Target, the PTS HPr component phosphorylation site from Roseburia: MNNRWKIVEYYIYTRTKQEDFVLKQVEVLIDAPEKAKKLCHILSGHKGAFDLAKGRYIVDGKSIIGVCTMDLSKPLTLTIHEEDDTVMEEIREFVVKGR

Starting design, a 94-residue minibinder: NKKKYAEIRLVKILTDILDDDDLSIEEKEKILNEIVSDIASGNGKENIKKLLKKYGFDGIDVDLLLKVVKQFESIEELKEFFKEILEIKIKLSQ

This is the structural model for those sequences.
Amino acid sequence: MNNRWKIVEYYIYTRTKQEDFVLKQVEVLIDAPEKAKKLCHILSGHKGAFDLAKGRYIVDGKSIIGVCTMDLSKPLTLTIHEEDDTVMEEIREFVVKGR
Amino acid sequence: NKKKYAEIRLVKILTDILDDDDLSIEEKEKILNEIVSDIASGNGKENIKKLLKKYGFDGIDVDLLLKVVKQFESIEELKEFFKEILEIKIKLSQ
Repeated sequence: MNNRWKIVEYYIYTRTKQEDFVLKQVEVLIDAPEKAKKLCHILSGHKGAFDLAKGRYIVDGKSIIGVCTMDLSKPLTLTIHEEDDTVMEEIREFVVKGR
Repeated sequence: NKKKYAEIRLVKILTDILDDDDLSIEEKEKILNEIVSDIASGNGKENIKKLLKKYGFDGIDVDLLLKVVKQFESIEELKEFFKEILEIKIKLSQ
């Protein structure tokens, strides 16, 4: 496995683990147009920032146009930049529980 | 912790530039400085899109880039962050 192109990504990951900084991240699957629209609607109701990512691609989770540029057939990493925990219950139907 | 969120988001957005093995550190710095220069001069997102396309990084979401950059307190803070990341990259390559 070649980890070299991810050196900066490893730096960010290591720093968040070692400085008691906790990044709220969940895996979501939005593999249908209505799921993508609903997720964007839910996130847009919150004041915080939300990023959807897969590998090198990262888009604003509140942007339906941005979200639709992603490969929606596979799980995406949602990063939640908000203190309010209510968003977690609202998006629960999209969260993948592992494997 | 606000600054940590902005830094993480920005590094992730710019990963294609930062982790490109075909670019020297000087070339990465040049591209990042041109991005900063366009932001500092108030150039619109179309100019930054042209810059990124010129260097082959047109996969970067410029709308998101500009939103994240605004979370930095100043252009000077943004410049200092880019220097810090490039110095880390240099240390990891040695």

The target site includes a helical face bearing Ile7, Val8, Tyr10 and Tyr11, strands carrying Asp51, Ile58, Asp60 and His81, and loop residues such as Arg4, Phe21 and Arg56. All structures and effects described here are computed predictions, untested by experiment. Each mutant is made from and compared with the running best, initially the starting design. Mutations always refer to the binder.

## Mutant 1: K4L and I8A

The model says that K4L and I8A, in helix 1, together weaken the interface. They remove a positive charge and shorten a hydrophobic side chain. Neither the starting design nor the mutant can be placed reliably on the target, so contacts cannot explain the loss. The pair is dropped.

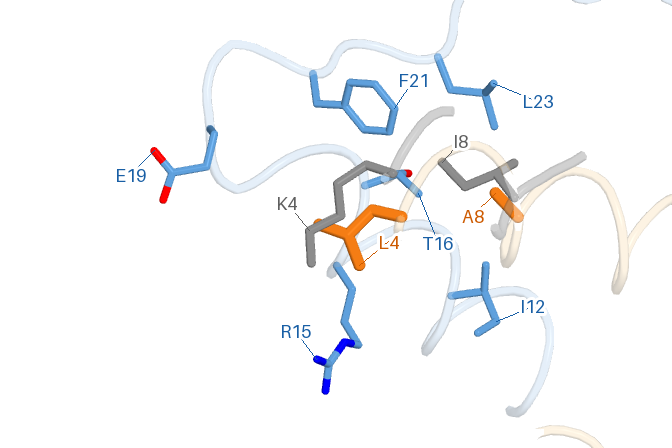
K4L and I8A near target Ile12, Arg15 and Phe21, with old side chains gray, new ones orange and target residues blue. The close-ups each come from a single predicted structure, whose polar contacts are dashed; the discussion ignores those that don't recur across predictions.

## Mutant 2: K4H and Y5D

Swapping in K4H and Y5D is predicted to give a weaker binder, and neither is kept. The start of helix 1 becomes more negative and loses its tyrosine ring, but the binding geometry remains uncertain.

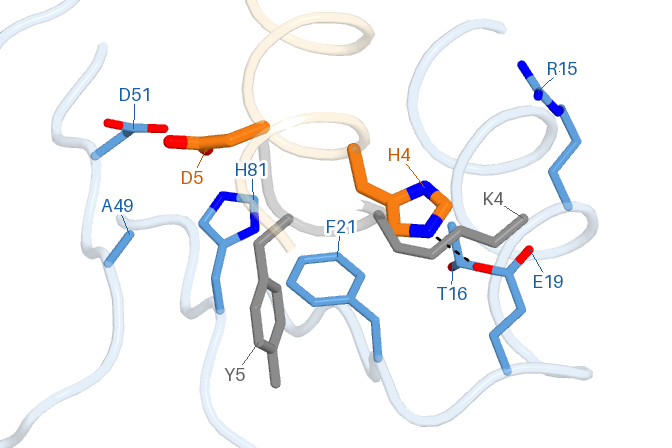
K4H and Y5D with target Phe21, Ala49, Asp51 and His81.

## Mutant 3: D38F

With D38F, affinity is expected to stay about level. Replacing a helix 2 carboxylate with an aromatic ring yields no dependable placement, and the running best stands.

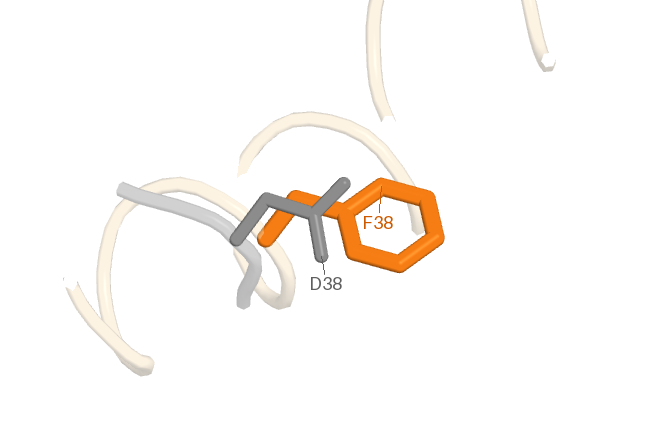
D38F, with no target residue near enough to draw.

## Mutant 4: I8K

According to the model, I8K weakens the interface, and it is discarded. Lysine puts a charge at a hydrophobic helix 1 position, though there are no reliable contacts to show whether that is the cause.

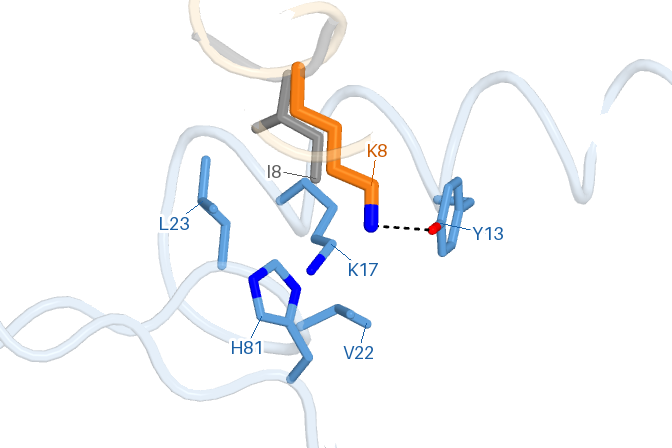
I8K near target Tyr13, Leu23 and His81, with the old binder overlaid on the new pose.

## Mutant 5: K4W and R9K

Introducing K4W and R9K leaves a weaker predicted binder. Helix 1 gains a bulky indole and trades a guanidinium group for an amine. Docking stays unresolved, and both mutations are dropped.

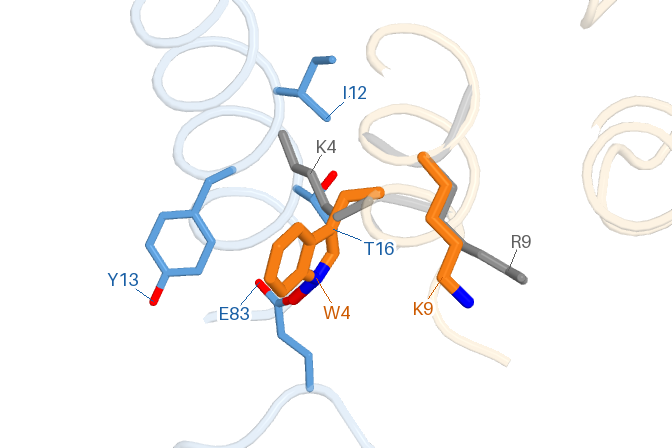
K4W and R9K near target Ile12, Tyr13 and Glu83, with the old binder superimposed on the new pose.

## Mutant 6: D19W

With D19W, predicted affinity decreases. A large aromatic replaces an acid late in helix 1 without settling the binder on the target, and it is not retained.

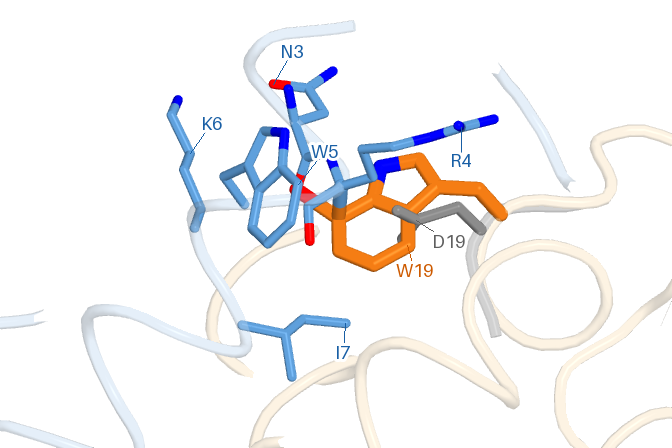
D19W near target Arg4, Trp5 and Ile7, with the old binder overlaid on the new pose.

## Mutant 7: E7Q and L64Q

The model finds that E7Q and L64Q together weaken the interface, so neither is kept. The first neutralizes an acid in helix 1, and the second makes a hydrophobic helix 4 position polar. No trustworthy complex is available to interpret the result.

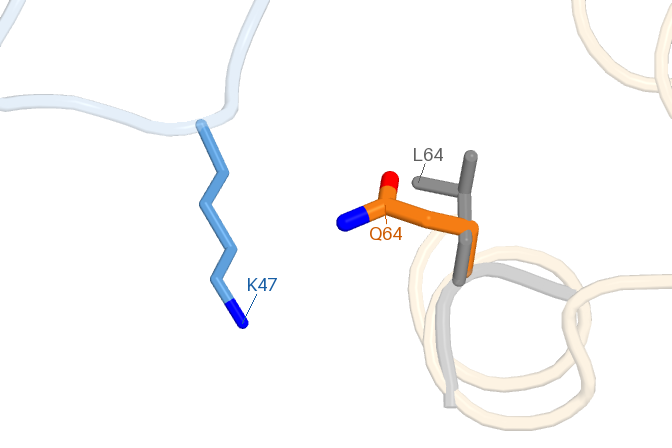
L64Q near target Lys47, with the old binder superimposed on the new pose.

## Mutant 8: R9L

Swapping in R9L is expected to leave a weaker binder, and it is set aside. Leucine removes charge and hydrogen-bonding capacity from helix 1, but any target partners are undefined in both designs.

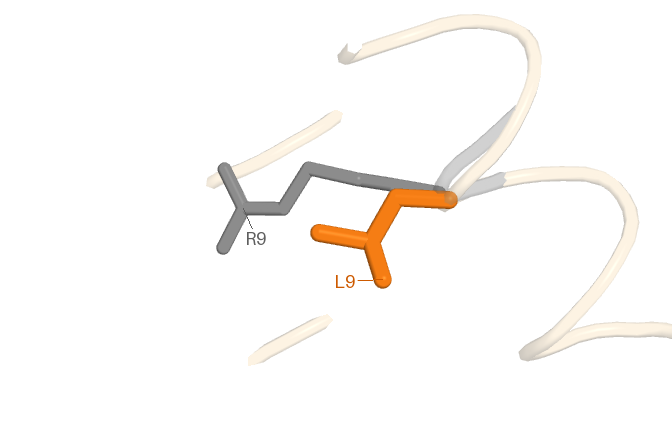
R9L, with the old binder overlaid on the new pose and no target residue close enough to show.

## Mutant 9: D16T

With D16T, computed affinity stays about the same. Whereas Asp16 in helix 1 has no assignable contacts, the new threonine rests against target Arg56. That contact brings no clear benefit, and the mutation is not carried forward.

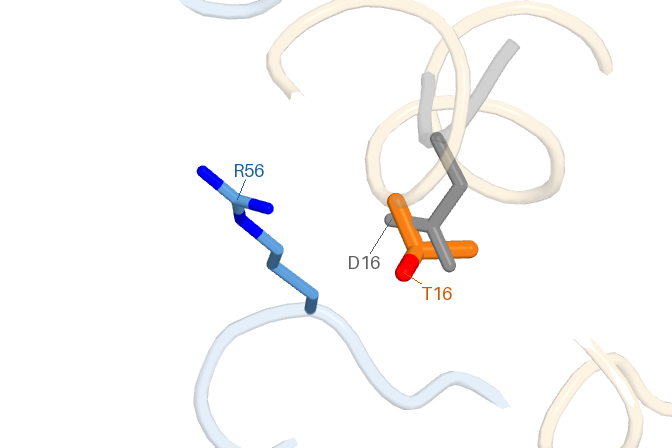
D16T beside target Arg56.

## Mutant 10: E7K and R9H

The model says that E7K and R9H together weaken the interface, and the pair is dropped. One helix 1 charge is reversed and another largely removed. The placement is uncertain, and the loss cannot be assigned to either mutation.

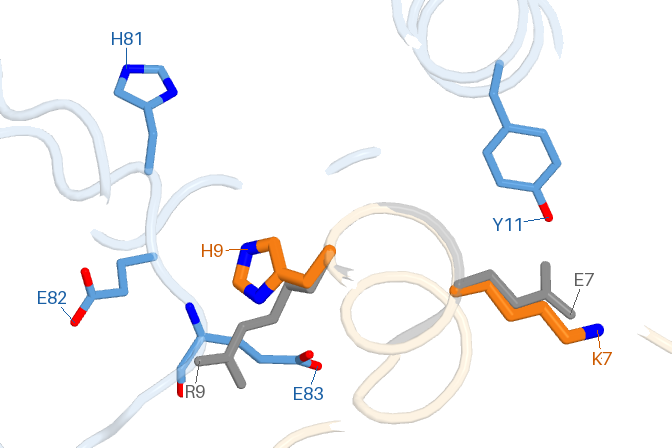
E7K and R9H near target Tyr11, His81, Glu82 and Glu83, with the old binder overlaid on the new pose.

## Mutant 11: D19F and K89E

Introducing D19F and K89E is predicted to give a weaker binder. An aromatic ring in helix 1 and a charge reversal in helix 5 still produce no reliable contacts, and the starting design remains the running best.

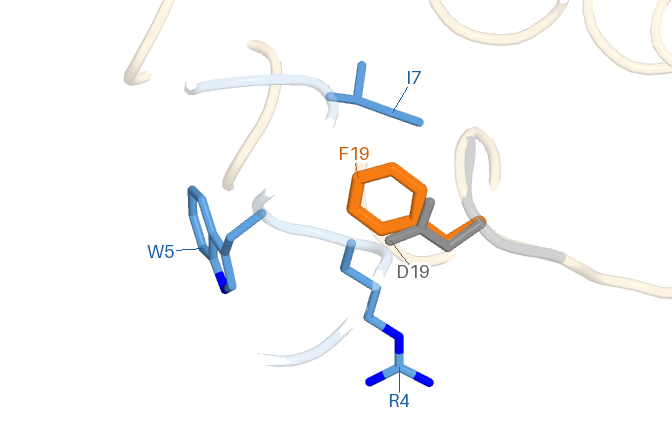
D19F near target Arg4, Trp5 and Ile7, with the old binder superimposed on the new pose.

## Mutant 12: D16I

With D16I, predicted affinity increases greatly, making this the running best. The previously unplaced binder now adopts a defined pose, with Ile16 of helix 1 against target Arg56 and Ile58. Isoleucine plausibly suits the nonpolar surface formed by Ile58 and the aliphatic stem of Arg56. Threonine, smaller and partly polar, reaches only Arg56, which suggests that hydrophobic coverage matters more here than offering the arginine an opposite charge.

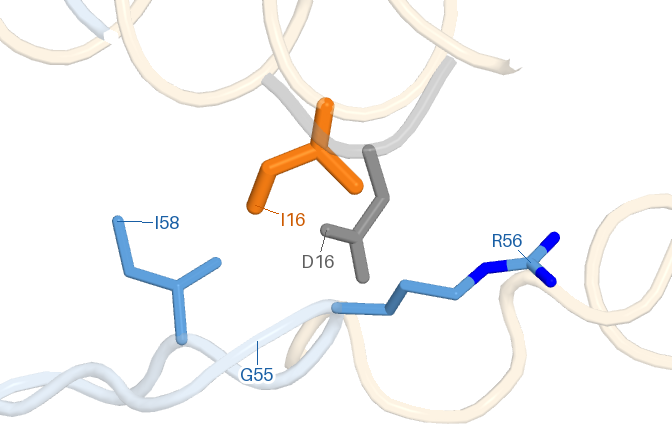
D16I near target Gly55, Arg56 and Ile58, with the old binder overlaid on the new pose.

## Mutant 13: V11A and E73D

In the model, V11A and E73D leave interface strength essentially intact. Binder Val11, in helix 1, lies against target Ile7, Val8 and Tyr11, whereas alanine only grazes Val8. Loop position 73 makes no persistent contact with either side chain.

Binder Arg9 also loses its hydrogen bond to the target Phe50 backbone, and binder Lys12 loses its packing with target Trp5 and salt bridge to Asp51. The contacts do not explain why these losses cost so little. Neither mutation is adopted.

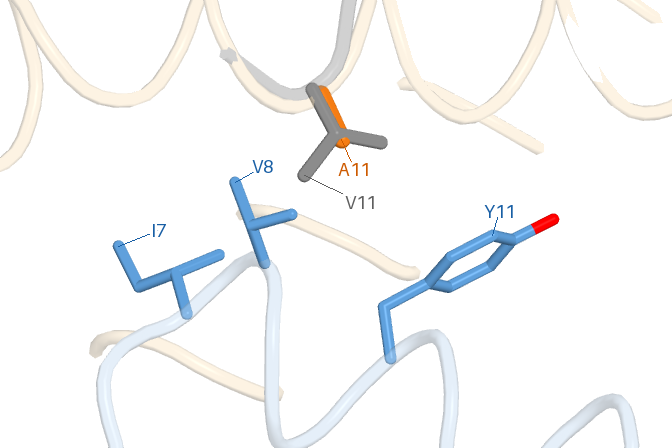
V11A with target Ile7, Val8 and Tyr11.

## Mutant 14: K12W

Swapping in K12W is predicted to give a roughly equal binder, and it is not kept. In helix 1, Lys12 packs against target Trp5 and Ile58, pairs with Asp51 and hydrogen-bonds to Thr79. Tryptophan retains a bond to Thr79, adds a backbone hydrogen bond to Arg4, and instead contacts Arg4, Val8, Leu23 and Gln25.

Binder Thr15 and Asp19 also engage target Arg4, while binder Ile8, Val11 and Thr15 lose target His81, Ile7 and Trp5, respectively. The gains and losses appear to cancel.

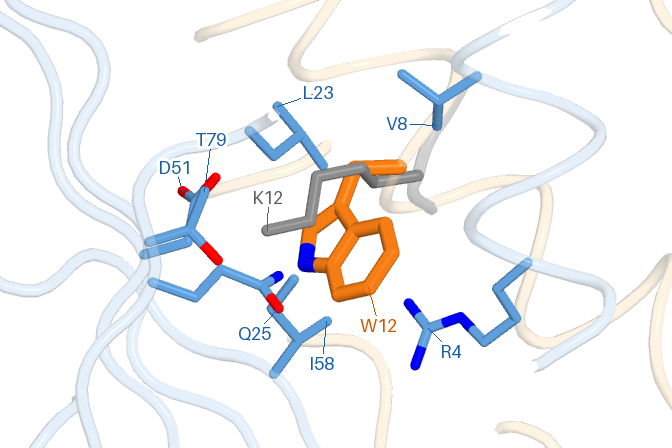
K12W with target Arg4, Val8, Leu23, Asp51 and Thr79.

## Mutant 15: R9T and K89I

With R9T and K89I, affinity is expected to change little. In helix 1, Arg9 forms salt bridges with target Asp51 and Asp60, bonds to the Phe50 backbone and packs against Ala49, Asp51 and His81. The shorter threonine only hydrogen-bonds to His81. In helix 5, position 89 shifts from target Ile7 to Val8.

Binder Lys4, Tyr5 and Ile8 gain packing with target Phe21, while binder Val11, Leu18 and Ile88 lose target Ile7. The Phe21 contacts may offset the losses, but the pair is not carried forward.

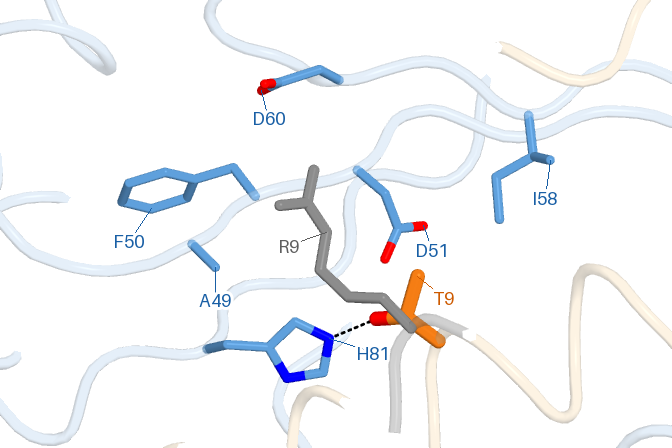
R9T with target Phe50, Asp51, Asp60 and His81.

## Mutant 16: L64Y

The model says that L64Y weakens the interface, so leucine stays. Leu64, in helix 4, sits against target Ile58, Val59 and Asp60. Tyrosine keeps these contacts and adds packing and a hydrogen bond with Asp51. However, binder Arg9 loses its packing with target Asp51 and its bond to the Phe50 backbone, and binder Ile8 loses target His81. The larger ring may crowd helix 1, costing more than its own contacts return.

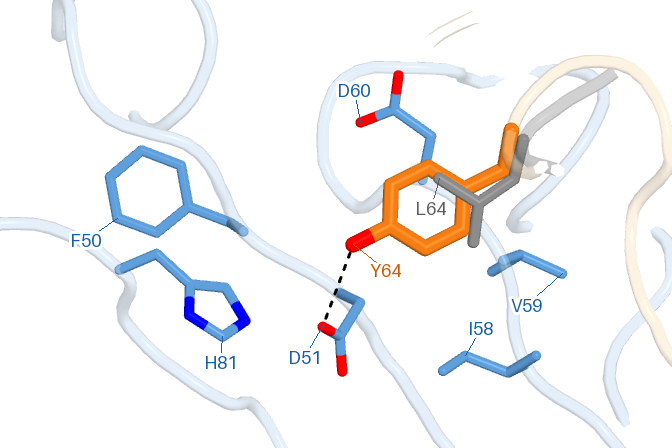
L64Y with target Asp51, Ile58, Val59 and Asp60.

## Mutant 17: D19T

Introducing D19T leaves an about equally good predicted binder. At the end of helix 1, Asp19 only brushes target Arg4 and Ile7, whereas threonine packs against Arg4. This contact seems too peripheral to matter, and the running best is unchanged.

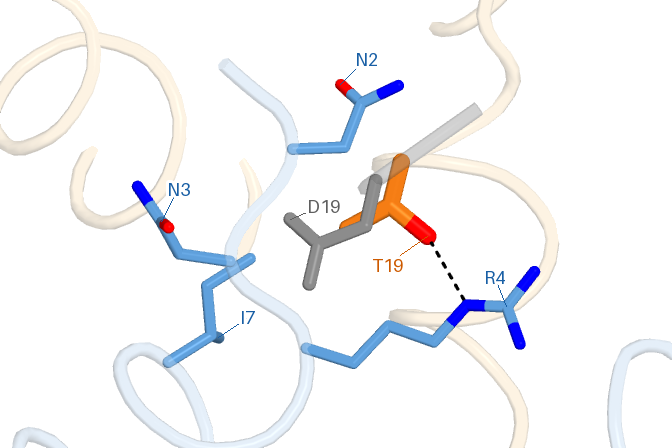
D19T with target Asn2, Asn3, Arg4 and Ile7.

## Mutant 18: E7K and K12A

With E7K and K12A, predicted affinity increases, and both helix 1 mutations join the running best. Binder Lys7 keeps the packing against target Tyr11 but loses the glutamate's hydrogen bond to it. Binder Ala12 gives up the salt bridge to target Asp51 and the hydrogen bond to Thr79, and only skims Trp5, Val8 and Ile58.

Binder Lys4 and Ile8 now reach target Phe21, and Ile8 also meets Tyr11. Binder Arg9 loses its bond to target Phe50, packing with Asp51 and salt bridge to Asp60. Helix 1 may be settling against the aromatic residues at the expense of polar contacts, although neither mutation is tested alone.

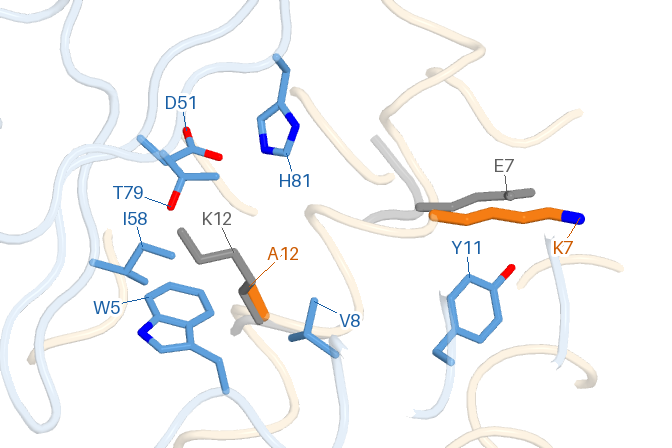
E7K and K12A with target Trp5, Val8, Tyr11, Asp51 and Ile58.

## Final design and target preferences

The overall best is mutant 18, which carries E7K, K12A and D16I and is predicted to bind far better than the starting design, with a confidently modelled interface.

Final sequence: NKKKYAKIRLVAILTIILDDDDLSIEEKEKILNEIVSDIASGNGKENIKKLLKKYGFDGIDVDLLLKVVKQFESIEELKEFFKEILEIKIKLSQ

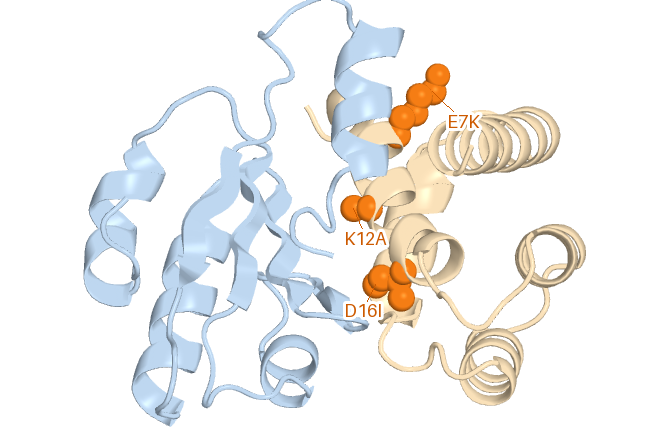
The final complex, with the target pale blue, the binder pale orange and side chains that differ from the start as orange spheres.

The predictions favor a largely hydrophobic interface with charged partners around it. The clearest preference is for isoleucine, over aspartate or threonine, at binder position 16, facing target Arg56 and Ile58. Binder Ile13 and Leu64 also cover Ile58, while binder Gly59 and Asp61 pair with it backbone to backbone.

On the target helix, Ile7, Val8, Tyr10 and Tyr11 are met by aliphatic binder residues Ile8, Val11, Leu18, Ile85, Ile88 and Leu92, along with Phe81. Binder Arg9, Asp20, Lys67 and Glu84 form salt bridges with target Asp51, Arg56, Asp60 and Arg15, respectively. Many of these positions are untested, and Arg9 and Val11 can each be replaced at little predicted cost in double mutants carrying Ile16.

The predictions also favor binder Lys7 and Ala12 as a pair. They disfavor tyrosine at position 64 and, in the poorly placed starting design, lysine at 8, leucine at 9 and tryptophan at 19. Larger side chains at 12 and 64 bring new contacts without improving predicted binding, so each mutation is best judged by its effect on the whole interface.